# Side-chain swaps in a minibinder against 6,7-dimethyl-8-ribityllumazine synthase 2

The surface covered by the binder on 6,7-dimethyl-8-ribityllumazine synthase 2 comprised an exposed strand edge, a polar, histidine-rich loop and hydrophobic patches on the flanking helices. The 66-residue minibinder paired its first strand with that edge, set its second helix against the loop and rested its second strand on one of the helices.

Target sequence: MNQHSHKDYETVRIAVVRARWHADIVDQCVSAFEAEMADIGGDRFAVDVFDVPGAYEIPLHARTLAETGRYGAVLGTAFVVNGGIYRHEFVASAVIDGMMNVQLSTGVPVLSAVLTPHNYHDSAEHHRFFFEHFTVKGKEAARACVEILAAREKIAA

Starting binder sequence: SEEEFEAVKEKAREELFAAFDAGDDELVERLAEEFDEDHPEYYFVAFYDYNKPGFKTLEVYVYKEN

Predicted starting complex, target first:
């Protein structure tokens, strides 16, 4: 062999697809995810953030990104609030099923930070709770991301 | 009182988790709203975390103030 490969030395790119409904809350997940990825791996990870209008758009966007071959994983994140008499958990369940379909059809891990409150009131208390709690979800997603990437590297070895 | 708060918190969590374990999403939502309505002196946060496909987690938090 008259060439050297540097694949193992290259940055692993991670895509984040974030819904824009309740963007101030959802962005806490993204900020915490970025910070935790940097804390764990430094320059080994690069995070690209992509906006979609709502949770419903996450699976197709994630599939498009996964199909580029540029990303080692995709995170989808949203805060899905009940809009009246319709059940928001049906929307969230469909989104999560779509994300599973994406990872199985593309071979790219797809992670989720999608929450649906049952009694969300547009109050300072509920807003503060979720604003802070999405930070926890972002950190959890980062740890899961690193773990799945490591597990998949073992398969490739 | 502190004792009353703890009793309400325990009851809310017990009933919400039981409804969730039974798979009754409509009951989970109704109970969460009823606890809010019945106890305006407290605030309740109940939500699903969809952390992986085909699986969801119910989380319940109850606070005495605000």
């Amino acid at each position: 062999m008259n060439q050297h490969s540097h694949k193992d030395y290259e940055t692993v790119r991670i895509a984040v697809v974030r819904a824009r409904w309740h963007a101030d809350i959802v962005d806490q997940c993204v900020s915490a995810f970025e910070a935790e990825m940097a804390d764990i791996g430094g320059d080994r990870f690069a995070v690209d953030v992509f906006d979609v209008p709502g949770a419903y758009e996450i699976p197709l966007h994630a599939r498009t990104l996964a199909e580029t071959g540029r990303y080692g994983a995709v995170l989808g994140t949203a805060f899905v609030v009940n809009g009246g008499i319709y059940r928001h958990e049906f929307v969230a369940s469909a989104v999560i099923d779509g994300m599973m379909n994406v990872q199985l059809s593309t071979g790219v891990p797809v992670l989720s930070a999608v929450l649906t409150p049952h009694n969300y009131h547009d109050s300072a208390e509920h807003h503060r709770f979720f604003f802070e709690h999405f930070t926890v979800k972002g950190k959890e997603a980062a740890r899961a991301c690193v773990e799945i990437l490591a597990a998949r590297e073992k398969i490739a070895a | 009182s502190e004792e009353e708060f703890e009793a309400v918190k325990e009851k809310a969590r017990e009933e919400l988790f039981a409804a969730f374990d039974a798979g009754d999403d409509e009951l989970v939502e109704r109970l969460a709203e009823e606890f809010d309505e019945d106890h305006p002196e407290y605030y309740f946060v109940a939500f699903y975390d969809y952390n992986k496909p085909g699986f969801k987690t119910l989380e319940v938090y109850v606070y005495k103030e605000n």

All structures and changes in binding were computed, not measured. Each mutant was compared with the parent sequence, meaning the best design at that point.

## The strands and the second helix

Y63N lowered the predicted affinity. In the parent sequence, Tyr63 on the binder's second strand lay against target Phe129. The mutant could not be placed on the target with confidence, so its contacts were unknown, although a small, polar asparagine seemed a poor substitute for an aromatic partner.

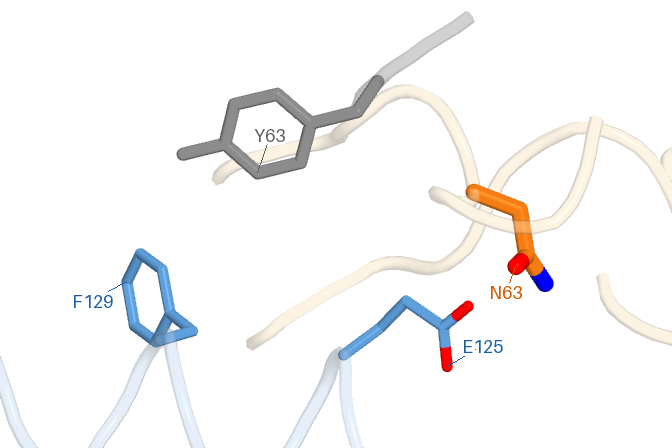
Y63N laid onto the parent sequence's pose, with the old side chain in gray, the new one in orange, and target Glu125 and Phe129 in blue. Throughout, dashed lines are the polar contacts of just the one model drawn; a bond that most other predictions lack is treated as absent in the text.

Following D25F+F44I, the binder was predicted to hold the target less tightly. Asp25, in its second helix, had only grazed target Glu89, while Phe44, in its first strand, had made backbone hydrogen bonds to target Asn119 and His126. No reliable pose emerged, and neither swap could be singled out as the cause.

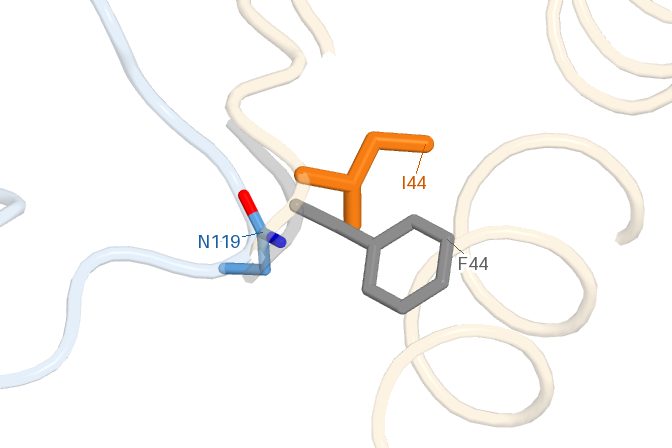
The F44I swap beside target Asn119.

The modelled interaction with the target was essentially unaffected by A32V+A46E. Binder Val32 leaned from the helix onto target Asn119, as alanine had. On the first strand, Glu46 hydrogen-bonded to target His118 and Asn119, but the backbone pairing with His118 disappeared, as did the bond from binder Phe44 to Asn119. Gains and losses may have cancelled, and the swaps were not kept.

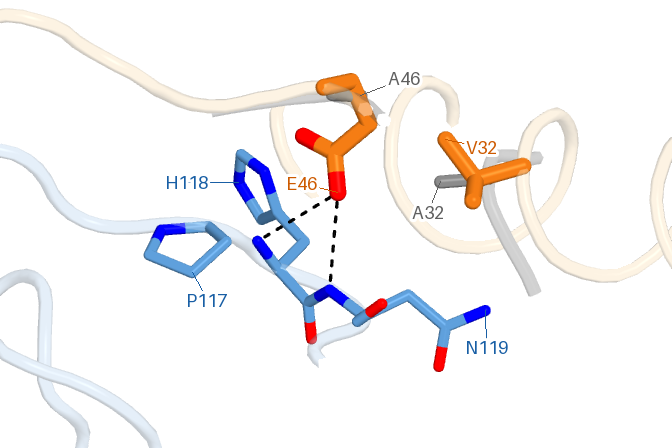
A46E and A32V with target Pro117, His118 and Asn119.

Given E29D+Y48T, the binder was expected to bind better, and this mutant became the parent sequence. In the helix, binder Glu29 had sat near the like charge of target Glu89. The shorter Asp29 remained near it, but formed a salt bridge with target Arg87 and hydrogen bonds to His88 and His118. On the first strand, Thr48 kept the backbone pairing with target Thr116 and exchanged tyrosine's packing against Glu89 and His118 for a hydrogen bond to His118. Binder Glu59 lost its hydrogen bond to target His133. The new polar network plausibly outweighed that loss, though the two swaps' shares could not be separated.

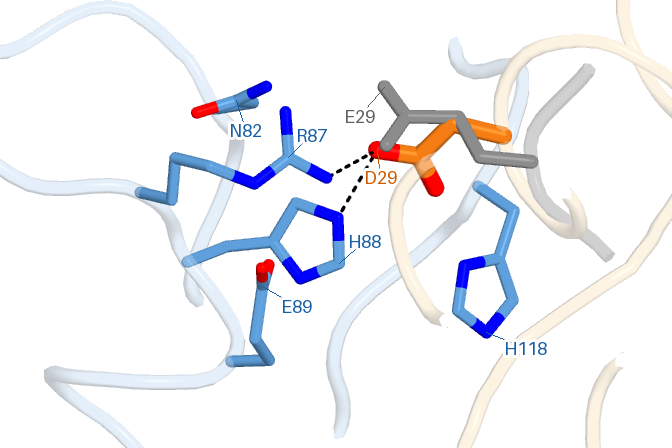
E29D among target Asn82, Arg87, His88, Glu89 and His118.

The A46V mutant showed about the same predicted binding and was set aside. Valine preserved this strand position's backbone hydrogen bonds to target His118 and Asn119 and added packing against Asn119. The position appeared fairly indifferent to its side chain, having now tolerated both glutamate and valine.

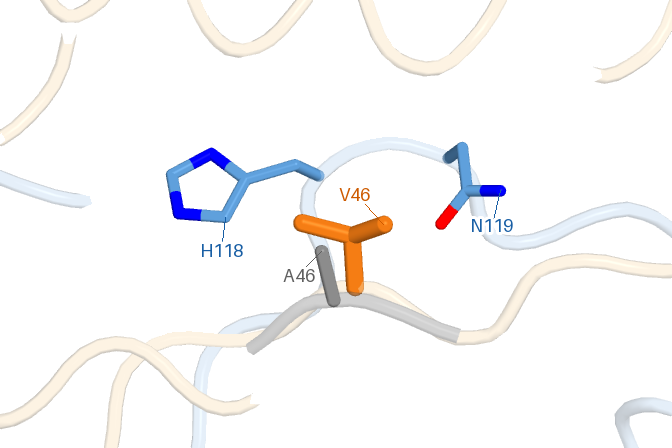
A46V next to target His118 and Asn119.

Predicted affinity fell with F47Y. Binder Phe47 reached from the first strand into a pocket formed by target Leu115, Pro117, Phe129, Phe130 and His133. Tyrosine kept those contacts and added hydrogen bonds to target His133 and Lys137, but binder Glu59 lost its salt bridge to Lys137. The new bonds may not have repaid that loss and the cost of placing a hydroxyl in a largely nonpolar site.

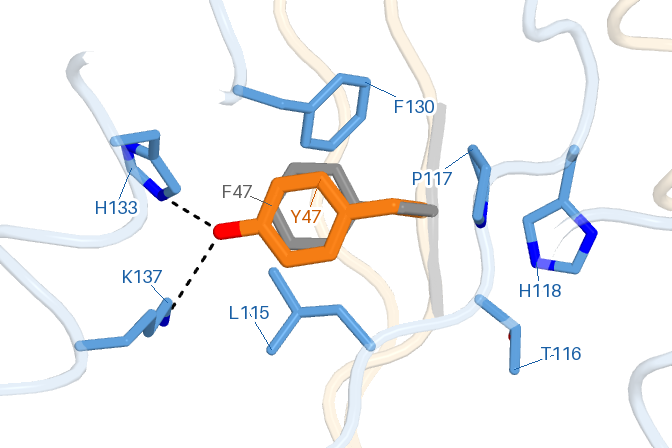
F47Y with target Leu115, Thr116, Pro117, His118, Phe130, His133 and Lys137.

After D29W, the binder was predicted to bind far less tightly. Tryptophan spread from the helix across target Asn82, His88, Glu89 and His118 and hydrogen-bonded to Glu89. However, it gave up aspartate's salt bridge to target Arg87 and both hydrogen bonds to the histidines, and binder Glu26 lost contact with Arg87. Broader packing apparently could not replace a short, well-placed carboxylate.

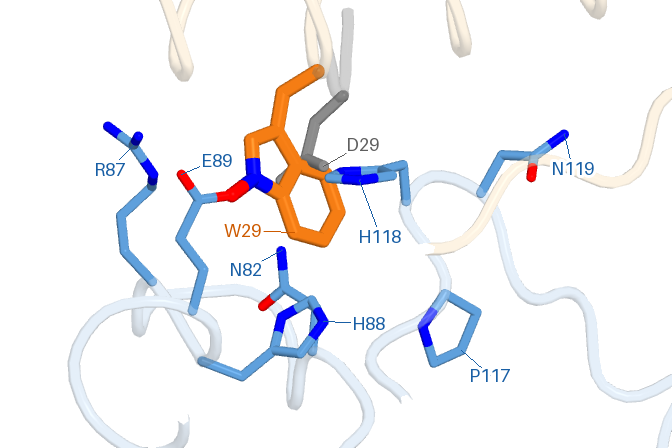
D29W with target Asn82, Arg87, His88, Glu89, Pro117, His118 and Asn119.

## The target's aromatic helix and its surroundings

The computed interaction benefited from V45I, which was carried forward. Valine on the binder's first strand had touched target Phe129 and Phe130, and isoleucine, one carbon larger, also reached His126. Farther along, binder Pro53 gained contact with target Ile96. Isoleucine probably filled the space more completely while retaining the beta-branched shape that suits a strand.

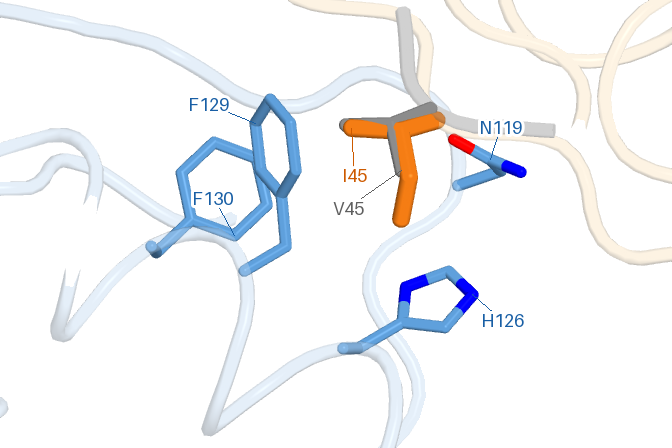
V45I with target Asn119, His126, Phe129 and Phe130.

With E65Y, the binder was expected to bind better, and the swap joined the parent sequence. Glu65, in the binder's terminal loop, had made no lasting contact, whereas tyrosine rested against target Glu125. The gain could have come from the added packing, from removing a negative charge near an acidic residue, or from both.

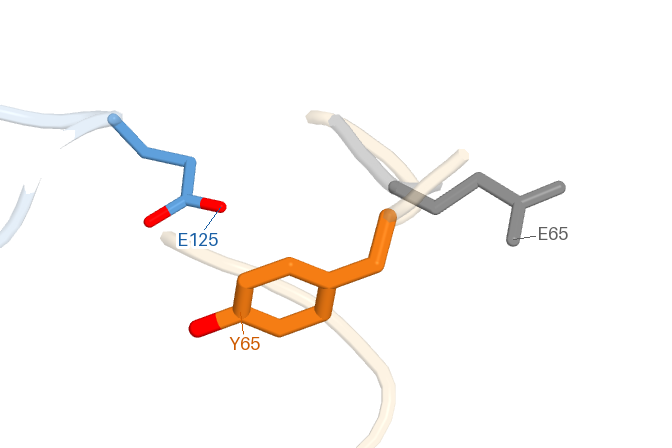
E65Y beside target Glu125.

The E33D+Y65E mutant showed poorer predicted binding. Binder position 33, in the helix, only skimmed the target's loop with either acid. Restoring Glu65 removed the tyrosine packing and placed a like charge near target Glu125. Because this reversed the preceding swap, it probably explained at least part of the decline; the effect of E33D alone was unknown.

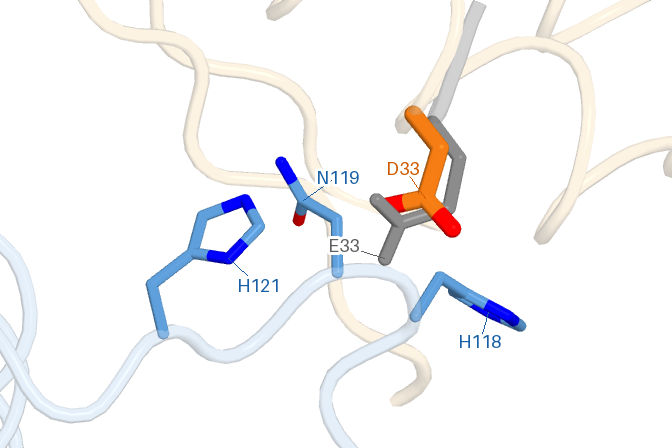
E33D near target His118, Asn119 and His121.

F47W reduced the computed affinity. Tryptophan touched the same five pocket residues as phenylalanine, but binder Tyr61 lost its contact with target Phe129, while binder Tyr50 gained one with target Glu89. Together with the tyrosine result, this suggested that phenylalanine already fitted the pocket and that larger side chains disturbed their neighbours.

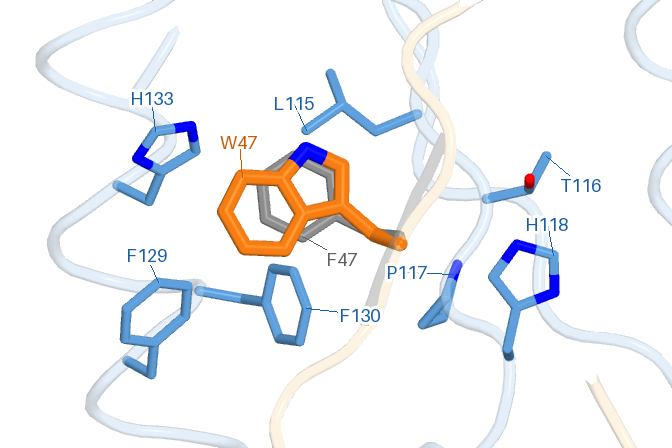
F47W with target Leu115, Thr116, Pro117, His118, Phe129, Phe130 and His133.

## The strand edge and the polar loop

Following N51I, the binder was predicted to bind about as tightly as the parent sequence, which was retained. Asn51, in the loop after the binder's first strand, had brushed target Ser112, Val114 and Lys137, and isoleucine brushed only Ser112. Although binder Tyr50 gained contact with target Ser93, position 51 seemed too peripheral to matter much.

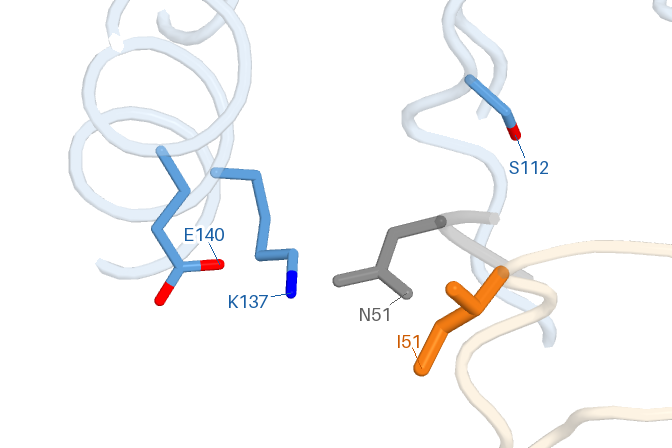
N51I near target Ser112, Lys137 and Glu140.

The modelled interaction suffered greatly from V28T+A32H, both in the binder's second helix. Val28 had packed against target His118, which the more polar threonine scarcely reached, while His32 kept alanine's contact with target Asn119. Binder Asp25, Glu26 and Asp29 lost their respective packing on target Glu89, packing on Arg87 and hydrogen bond to His88. The helix may have been unseated, though by which swap remained unresolved.

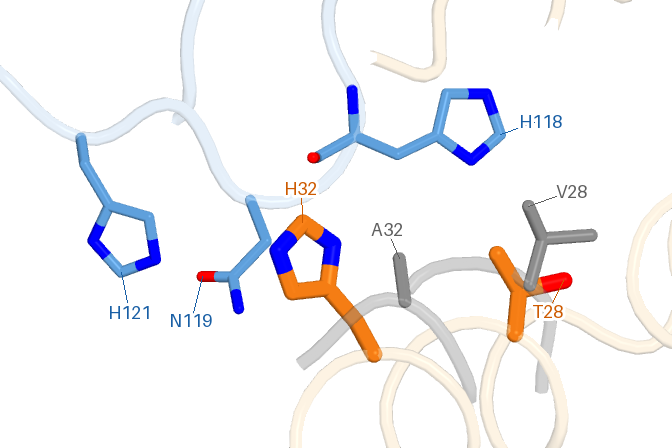
A32H and V28T with target His118, Asn119 and His121.

Given Y50L, the binder was expected to bind worse. Leucine at this loop position retained the backbone hydrogen bonds to target Ser112 and Val114 and the packing against Ala92, Ile96 and Val114, but it no longer reached Thr116. The longer, flat tyrosine presumably covered this patch more fully.

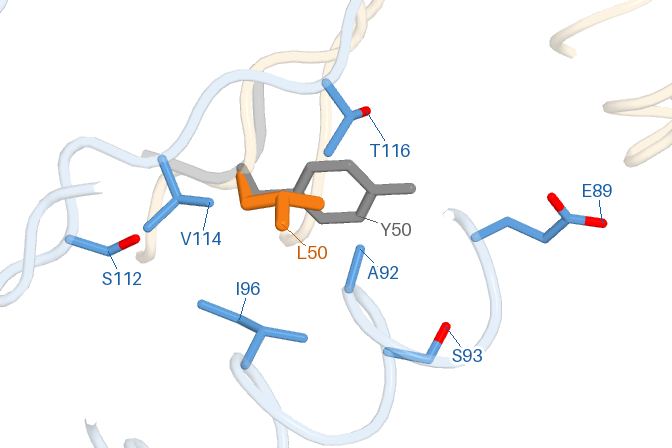
Y50L with target Glu89, Ala92, Ser93, Ile96, Ser112, Val114 and Thr116.

The T48I mutant showed much poorer predicted binding. The strand pairing with target Thr116 survived, but threonine's hydrogen bond to target His118 gave way to nonpolar contact. Binder Asp29 also lost its bond to target His88, and binder Ala46 its packing against His118. Since both residues are beta-branched, threonine's hydroxyl and smaller size were the likely advantages beside this polar cluster.

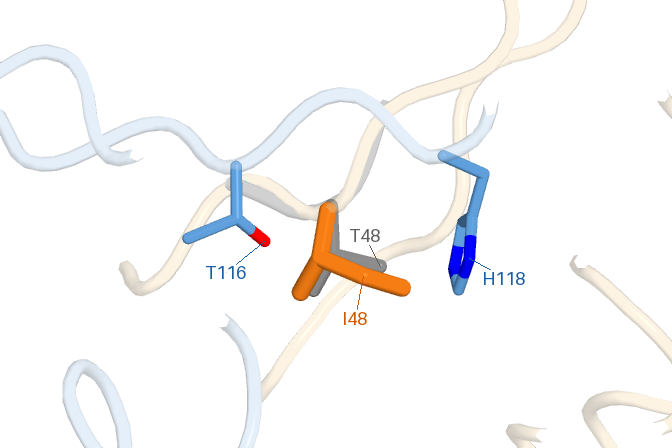
T48I beside target Thr116 and His118.

## The ends of the binder helix and the start of the first strand

Predicted affinity stayed roughly level with E26P, which was not adopted. Proline, early in the binder's second helix, lay against target Arg87 just as glutamate had. The glutamate had formed no salt bridge there, and proline is often tolerated in a helix's first turn, which may explain the indifference.

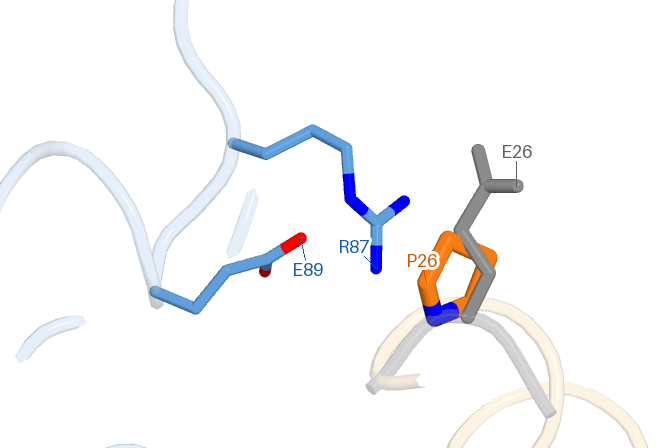
E26P near target Arg87 and Glu89.

After D36G+Y65R, the binder was predicted to bind less tightly. Asp36, late in its second helix, had hydrogen-bonded to target Asn119 and His121, whereas glycine made no stable contact. Binder Arg65 replaced tyrosine's packing with a salt bridge to target Glu125, and binder Glu33 gained a hydrogen bond to target His121. Lost aspartate bonds, glycine's flexibility or the missing ring could each have outweighed those gains.

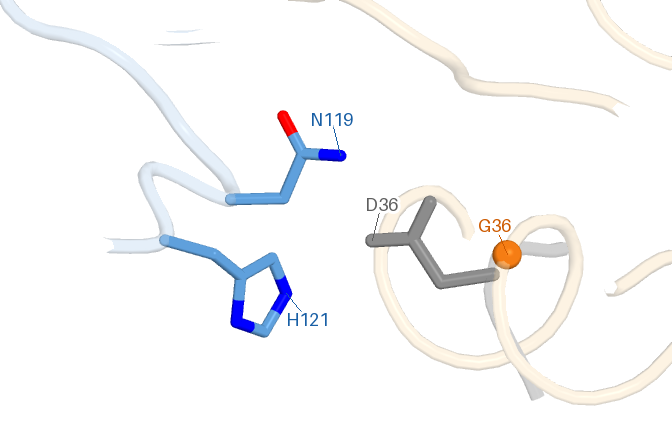
D36G with target Asn119 and His121.

The computed interaction suffered severely with I45W. Tryptophan on the first strand touched target His126 and Phe129 but not Phe130. Despite some new packing elsewhere, binder Phe44 lost its backbone hydrogen bond to target His126, and binder Asp29 and Asp36 stopped packing against target His118 and His121, respectively. The site apparently had room for one carbon more than valine, but not for an indole.

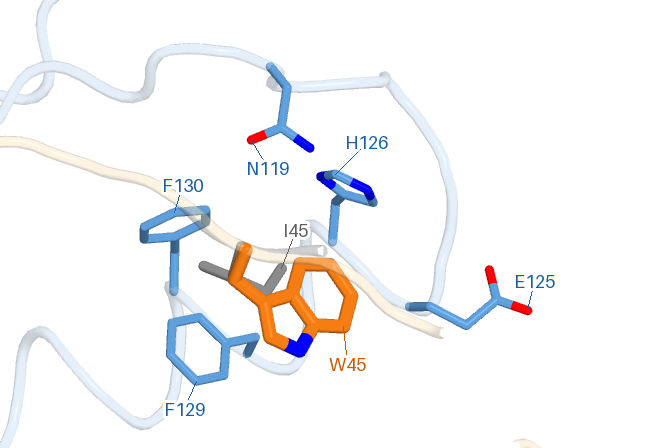
I45W with target Asn119, Glu125, His126, Phe129 and Phe130.

## The interface as a whole

The best design carried E29D+V45I+Y48T+E65Y. Its predicted binding was far better than that of the starting sequence, and its interface was modelled with confidence.

Final binder sequence: SEEEFEAVKEKAREELFAAFDAGDDELVDRLAEEFDEDHPEYYFIAFTDYNKPGFKTLEVYVYKYN

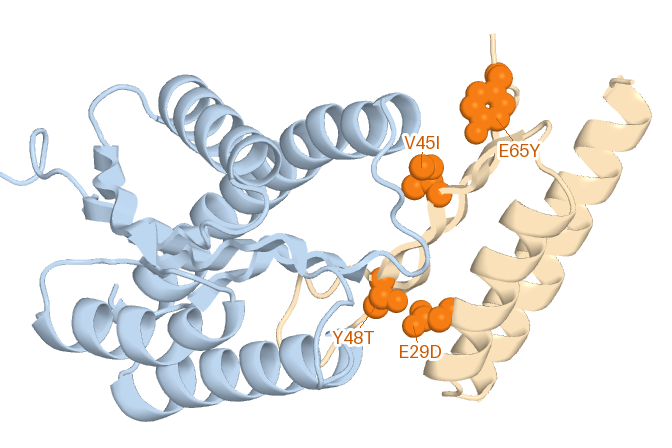
The final complex, with the target in pale blue, the binder in pale orange and the side chains that differ from the start as orange spheres.

The predictions favored a binder whose backbone at positions 46, 48 and 50 paired with target His118, Thr116 and Val114, supported by closely fitted hydrophobic side chains. These were isoleucine at 45 and phenylalanine at 47 against target Phe129 and Phe130, and tyrosine at 50 over target Ala92 and Ile96. Tyrosines at binder positions 63 and 65 were preferred against target Phe129 and Glu125, respectively.

Facing target Arg87, His88 and His118, the predictions favored short polar residues, namely binder Asp29 and Thr48. They also supported keeping binder Val28, Asp36 and a small residue at 32, although that evidence came only from paired swaps. Binder positions 26, 46 and 51 tolerated the changes tried. The choices to avoid were tryptophan at 29 or 45, a ring larger than phenylalanine's at 47, a nonpolar replacement for threonine at 48, and loss of the tyrosines at 50, 63 and 65.